Substitution analysis of a nanobody designed against a dinitrogenase iron-molybdenum cofactor biosynthesis protein

The target was the dinitrogenase iron-molybdenum cofactor biosynthesis protein from Coriobacteriia.

Target sequence: MKVAIPSETGEGLTSIRSGHFGHTPWFTLVTIEDGQVTGVESVKNVDHDEVGCGGVIEFAHNLGIDAMICAGMGQPPFMRFTQYGVDIYLEQETPMVGDVVNKFIAGDCTRMVLENACSHHH

Starting nanobody, numbered sequentially along the chain: QVQLVESGGGLVQPGGSLRLSCAASGFTFIIYAMNWVRQPPGKGLEWVSGIRAVGGETTYADSVEGRFTIIRDNDKKMVYLQMTSLKTEDTAVYYCAREGGGSYDGGIEGLSVEGQGTQVTVSS

Predicted complex (target, then binder):
Amino acid sequence: MKVAIPSETGEGLTSIRSGHFGHTPWFTLVTIEDGQVTGVESVKNVDHDEVGCGGVIEFAHNLGIDAMICAGMGQPPFMRFTQYGVDIYLEQETPMVGDVVNKFIAGDCTRMVLENACSHHH
Amino acid sequence: QVQLVESGGGLVQPGGSLRLSCAASGFTFIIYAMNWVRQPPGKGLEWVSGIRAVGGETTYADSVEGRFTIIRDNDKKMVYLQMTSLKTEDTAVYYCAREGGGSYDGGIEGLSVEGQGTQVTVSS
Repeated sequence: MKVAIPSETGEGLTSIRSGHFGHTPWFTLVTIEDGQVTGVESVKNVDHDEVGCGGVIEFAHNLGIDAMICAGMGQPPFMRFTQYGVDIYLEQETPMVGDVVNKFIAGDCTRMVLENACSHHH
Repeated sequence: QVQLVESGGGLVQPGGSLRLSCAASGFTFIIYAMNWVRQPPGKGLEWVSGIRAVGGETTYADSVEGRFTIIRDNDKKMVYLQMTSLKTEDTAVYYCAREGGGSYDGGIEGLSVEGQGTQVTVSS
């Protein structure tokens, strides 16, 4: 499976994650087979100011990803990714791409569902 | 809990300088772009400046470009706004804000304003 991680730098697994998928300068693409990383690629994002959030969503989908690991995502972009068959996983504490990928492989990332997208409990 | 505490505001004459500070806690600071927004008297919030988490790319509103500099210190979890050549129209309450996956995507609505702000008054 191919997973995208919004990233502040283009250094593969040693990249720092980005807190916002739309404004992220990079996506780190990680190929996972049988619970192991088999490929890593850093891809520069499109300019959100030029294409809007919808344009970033389309760009990310066209990378051929099955999932994205995000620190957060609003309901409108979540619904768009769902329409594209892209699963969204939430993880808010891990700064390094490689470390969050290990958590994902271990099943320790929460899959976003409609209830999580609408929840605003404080 | 996310906390952003602004300080460094004050009364200054036109043409003067001021440096605002924002102390951040309660979240993984290094992964978030940080921003300054302001609220002039009787007006809504307007975006002032932003800085990327790593690599330090900065952006500015046209009205402040060339006069204001945004700076971050990831070790101290601090954001600064260095203001120079201040004008009366810069009078506002200034807030620092985290970019994140809030309820809305894009624009100023995608920013989390958590603090009380710091007042900047530019007056002769």

All structures were computed models, and the binding outcomes were predicted from them rather than measured.

Computationally, the binder carrying A53->S in CDR2 bound more favorably than the starting design. A53 had rested against target E8, whereas the serine made only slight contact with it. A hydroxyl may suit the neighborhood of a carboxylate better than a methyl group does, but the contacts at this stage did not explain the gain. The variant became the template for further substitutions.

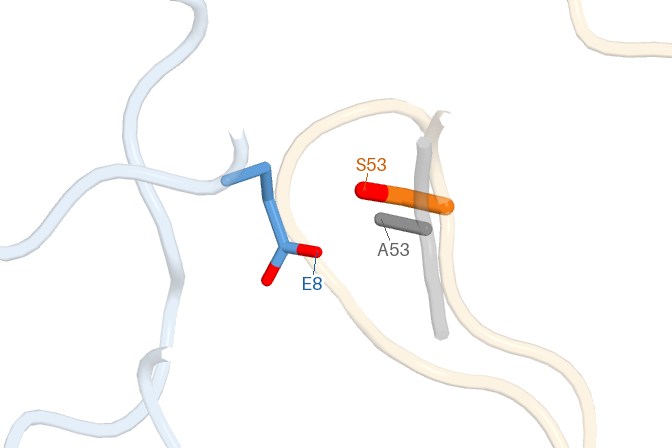
A53->S beside target E8, with the old side chain in gray, the new one in orange and the target in blue. Here and below, any dashes link polar atoms that lie close in one sampled model; the description keeps to bonds found in a majority of the models.

Given G101->S in CDR3, the model predicted improved binding. The glycine had only grazed target G19, H20, G72 and M73. The serine packed against target G72 and formed a main-chain hydrogen bond with target G74, suggesting that a small side chain helped seat CDR3 on this glycine-rich loop. The substitution was carried forward.

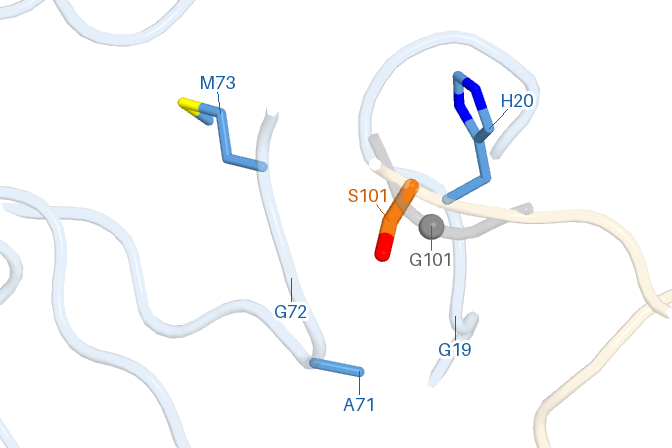
G101->S with target G19, H20, A71, G72 and M73.

The I31->L variant, altered in CDR1, was predicted to bind less strongly. Both isomers contacted target R17 and made a backbone hydrogen bond with target G19. Leucine, however, gave up packing against target G19 and P95 and met target Q92 instead, while binder I30 picked up the P95 contact. The beta-branched isoleucine apparently fitted this surface better, and it was retained.

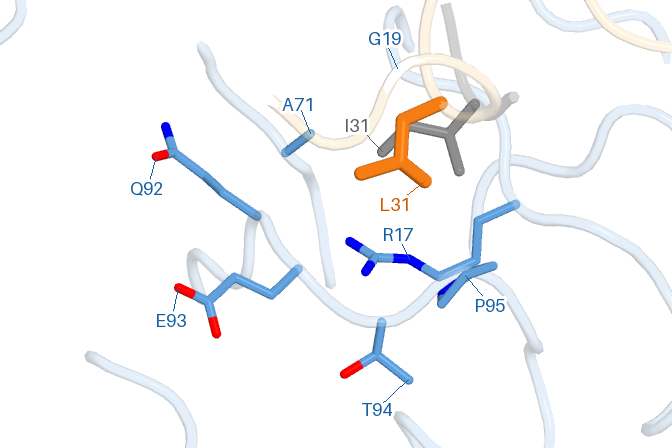
I31->L with target R17, G19, Q92 and P95 among the surrounding residues.

For I31->S/S101->H/Y104->F, the computed effect on binding was unfavorable. S31 hydrogen-bonded to the backbone at target R17 and G19 but lacked the packing of isoleucine. H101 lay against target G19, A71 and G72, with a backbone bond to target F21 in place of the one to G74. In CDR3, F104 kept the tyrosine's contacts with target C53, I57 and P76 but not P77. Elsewhere, binder T28 disengaged from target E93, and binder V54 from target I16. The decline could not be assigned to one substitution, and none was kept.

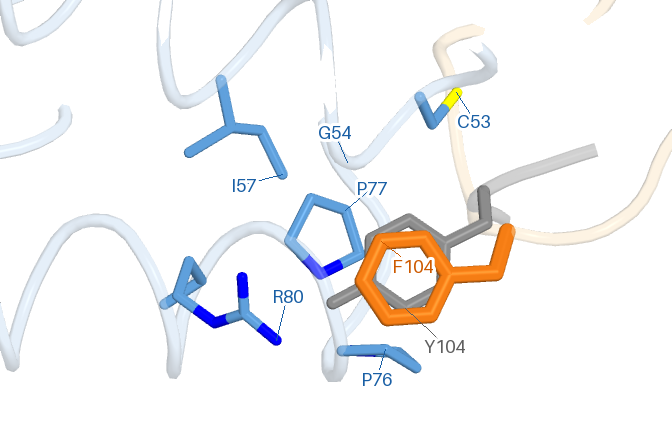
Y104->F with target C53, G54, I57, P76, P77 and R80.

Per the model, T28->S/G102->Y/Y104->L probably lowered affinity for the target. T28 in CDR1 had hydrogen-bonded to the backbone of target Q92 and E93 and packed against E93 and P95, and serine preserved only the E93 packing. Y102 merely brushed target G74, and L104 lost the tyrosine's contact with target I57. A new contact between binder I30 and target P95 evidently did not compensate, and the template was unchanged.

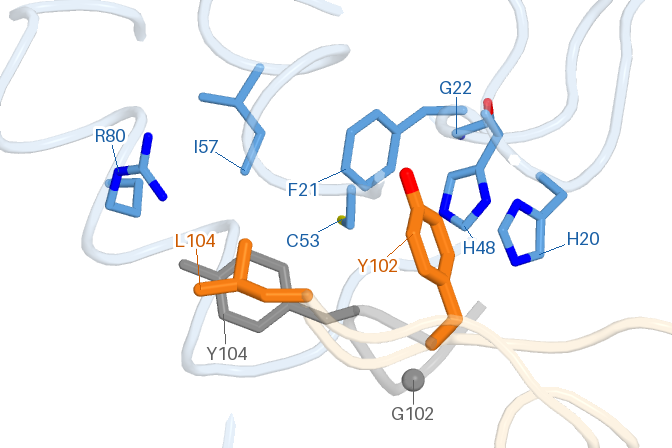
Y104->L and G102->Y with target residues including H20, H48, C53 and I57.

In the computation, the binder carrying T28->Y alone bound far less favorably than the template. The complex could not be modeled with confidence, so the tyrosine's contacts were unknown. One plausible reading was that an aromatic ring could not fit where threonine had closely approached the backbone of target Q92 and E93. T28 was retained.

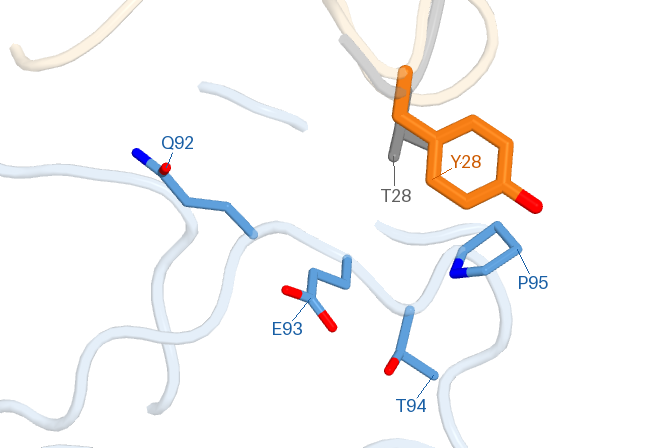
T28->Y with target Q92, E93, T94 and P95.

With E99->S/Y104->Q/D105->Y in CDR3, expected binding was greatly diminished, and no reliable placement of the nanobody emerged. In the template, E99 had packed against target H20 and H23 and hydrogen-bonded to H23. Y104 had covered the nonpolar patch of target C53, I57, P76 and P77, while D105 had scarcely reached C53. Shortening the glutamate and replacing the ring with a polar amide could each have been costly, but their effects were not separated. The variant was dropped.

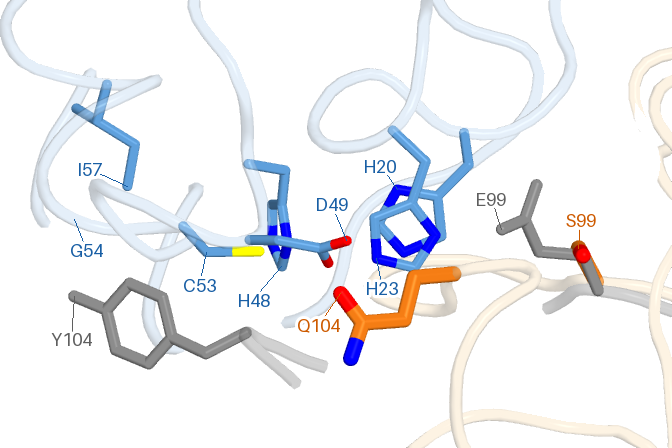
Y104->Q and E99->S, overlaid on the template's pose, with target residues including H20, H23, C53 and I57.

The T28->P variant probably bound less strongly, according to the model. Proline made only marginal contact with target Q92 and E93, and the threonine's hydrogen bonds and packing were gone. Proline has neither a hydroxyl nor a backbone NH to donate. Together with the serine and tyrosine variants, this suggested that the site preferred threonine's combination of compact size, a hydroxyl and a methyl group. T28 again stayed.

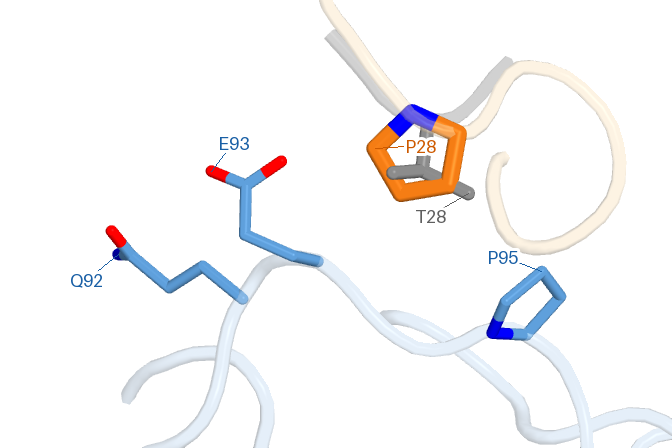
T28->P with target Q92, E93 and P95.

The predicted effect of G100->D/G106->Q, both in CDR3, was favorable for binding. G106 had lain at the fringe of target H23 and H48, whereas glutamine reached target H48 and D49, packing against and hydrogen-bonding to both. Its amide can both donate and accept hydrogen bonds, which suits such a polar pair. Binder S53 also settled against target E8. D100, like the glycine before it, hardly engaged target H20, so the contacts pointed to position 106, although neither substitution was tested alone. Both entered the template.

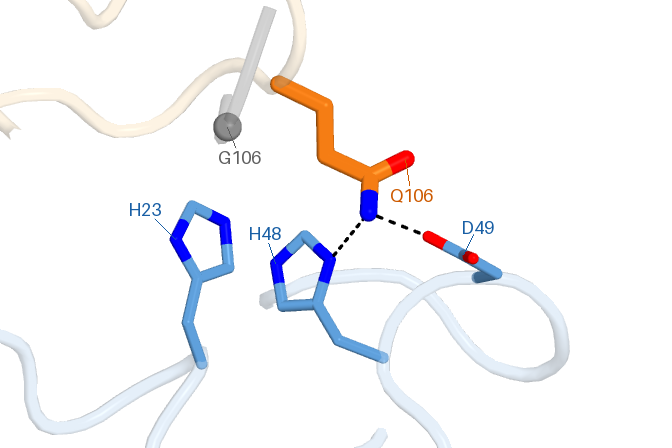
G106->Q with target H23, H48 and D49.

According to the model, E99->T/Y104->Q/Q106->H probably lowered affinity sharply, and the binding mode was too uncertain to interpret. The variant replaced the side chains that had engaged three target patches: H20 and H23; C53, P76 and P77; and H48 and D49. As before, changing E99 together with Y104->Q accompanied a large decline, consistent with an important role for at least one of those positions. The template was kept.

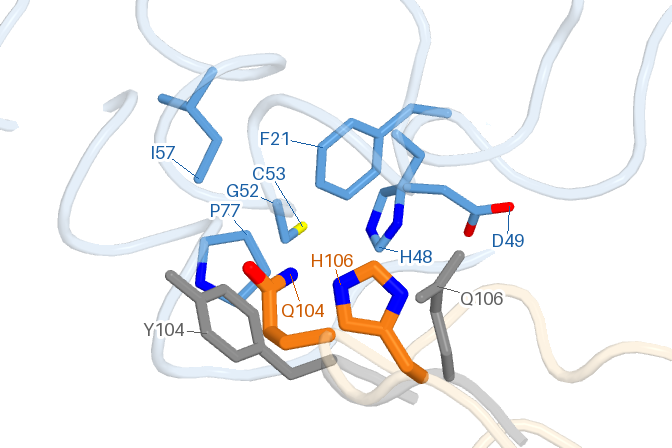
Y104->Q and Q106->H with target residues including H48, D49, C53, I57 and P77.

Computationally, the binder carrying S53->R/S103->E compared very unfavorably with the template and gave no dependable complex. S53 had packed against target E8, and S103 in CDR3 had made a hydrogen bond through its backbone to target H20. Although arginine could in principle pair with E8, it may have been too large for a site that accepted alanine and serine. The glutamate might equally have disturbed CDR3. Neither was adopted.

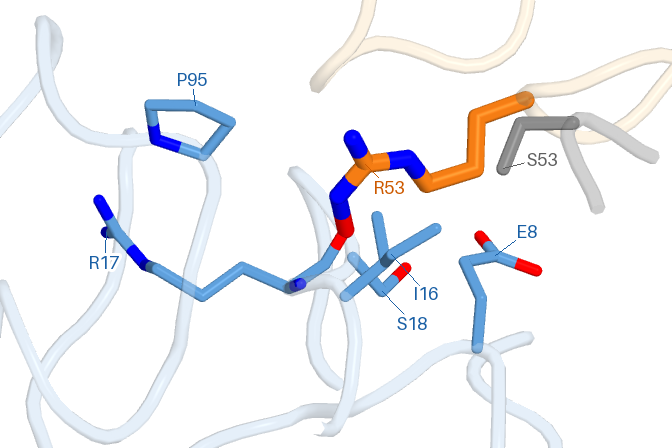
S53->R with target E8, I16, R17, S18 and P95.

Given D100->N/S101->A/G102->Y, binding was expected to improve. N100 remained peripheral to target H20. A101 kept the packing against target A71 and G72 but gave up a hydrogen bond that serine had by then formed with the target G19 backbone. Y102 preserved the glycine's main-chain bond to target G74, laid its ring on target G72 and M73, and hydrogen-bonded to target Q92. Binder Q106 also gained a bond to the backbone of target H48. The tyrosine was a plausible contributor, but it had made little contact in T28->S/G102->Y/Y104->L, so its value probably depended on the surrounding sequence. All three substitutions were carried forward.

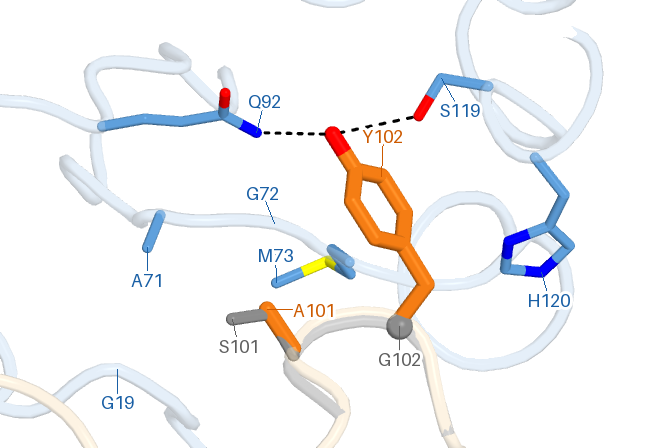
S101->A and G102->Y with target residues including G19, A71, G72, M73 and Q92.

The A101->F variant was modeled as binding less strongly. Phenylalanine contacted target G19 and H20 in addition to A71 and G72, but binder Y102 lost its backbone bond to target G74, and binder Y104 no longer packed against target P76. The ring seemed to gain its own contacts by displacing the rest of the loop, and it was not kept.

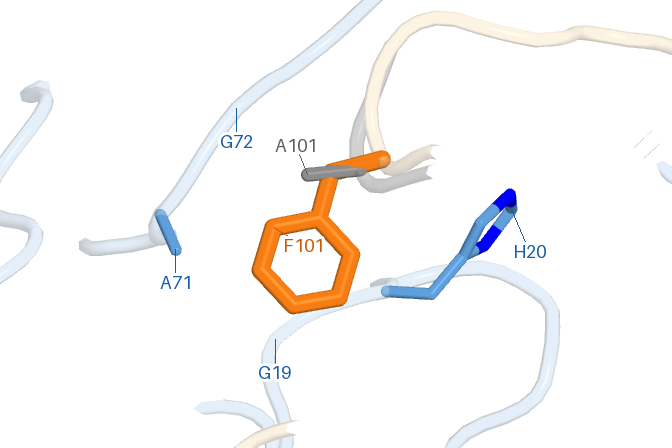
A101->F with target G19, H20, A71 and G72.

For A101->G, the predicted effect was unfavorable for binding. Without the methyl group, the packing against target A71 and G72 gave way to glancing contacts with target G19, H20, G72 and M73. This agreed with the earlier advantage of serine over glycine and implied that position 101 needed a side chain, but a small one. A101 remained.

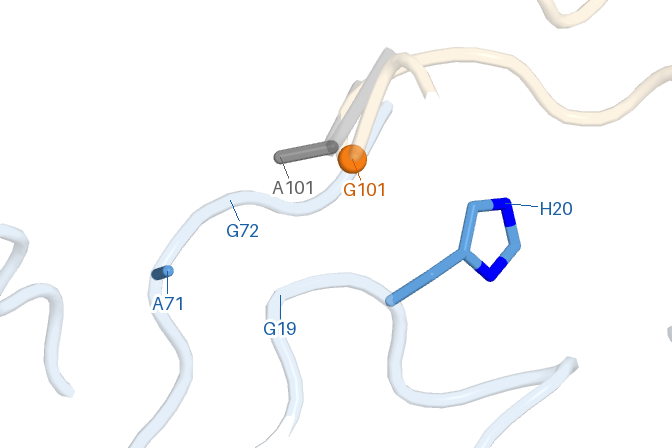
A101->G with target G19, H20, A71 and G72.

Per the model, Q106->T probably left affinity about the same. Threonine still packed against target H48 but made none of the glutamine's hydrogen bonds to target H48 and D49. Those bonds may therefore have added little, perhaps because water competes for the same polar groups, and packing against H48 may have been sufficient. The template kept Q106.

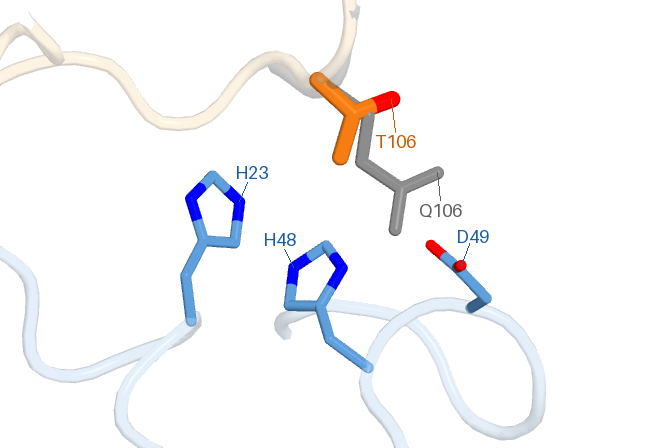
Q106->T with target H23, H48 and D49.

The best design carried A53->S/G100->N/G101->A/G102->Y/G106->Q relative to the start. It was predicted to bind far better than the starting nanobody, and its interface was modeled with confidence.

Final sequence: QVQLVESGGGLVQPGGSLRLSCAASGFTFIIYAMNWVRQPPGKGLEWVSGIRSVGGETTYADSVEGRFTIIRDNDKKMVYLQMTSLKTEDTAVYYCARENAYSYDQGIEGLSVEGQGTQVTVSS

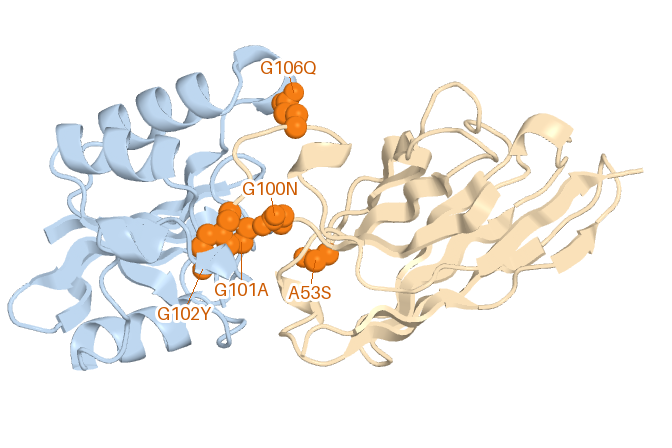
The final complex, with the target in pale blue, the binder in pale orange and the side chains that differ from the start as orange spheres.

Overall, the predictions favored a binder that engaged this target with all three CDRs. In CDR1, they favored threonine at 28 against target E93 and P95, and isoleucine at 31 against target R17, G19 and P95, supported by I30 on target I16 and Y32 on target G19. In CDR2, they favored a small polar residue at 53, where serine hydrogen-bonded to target E8 in the final model. Beside it, R52 formed a salt bridge with target E8 and V54 packed against target T9 and I16, although neither was varied.

In CDR3, the preferred arrangement placed E99 against target H20 and H23, alanine at 101 against target A71 and G72, and the S103 backbone at target H20. Y102 lay along target G72 to G74 and reached Q92, while Y104 covered target C53, P76 and P77. The evidence for positions 99, 102, 103 and 104 came only from contacts and combined substitutions. Position 106 accepted glutamine or threonine against target H48, and position 100 made little contact. The predictions argued against tyrosine or proline at 28, leucine at 31, and glycine or a bulky ring at 101. They also strongly disfavored S53->R paired with S103->E, and the variants that replaced E99 and Y104 together.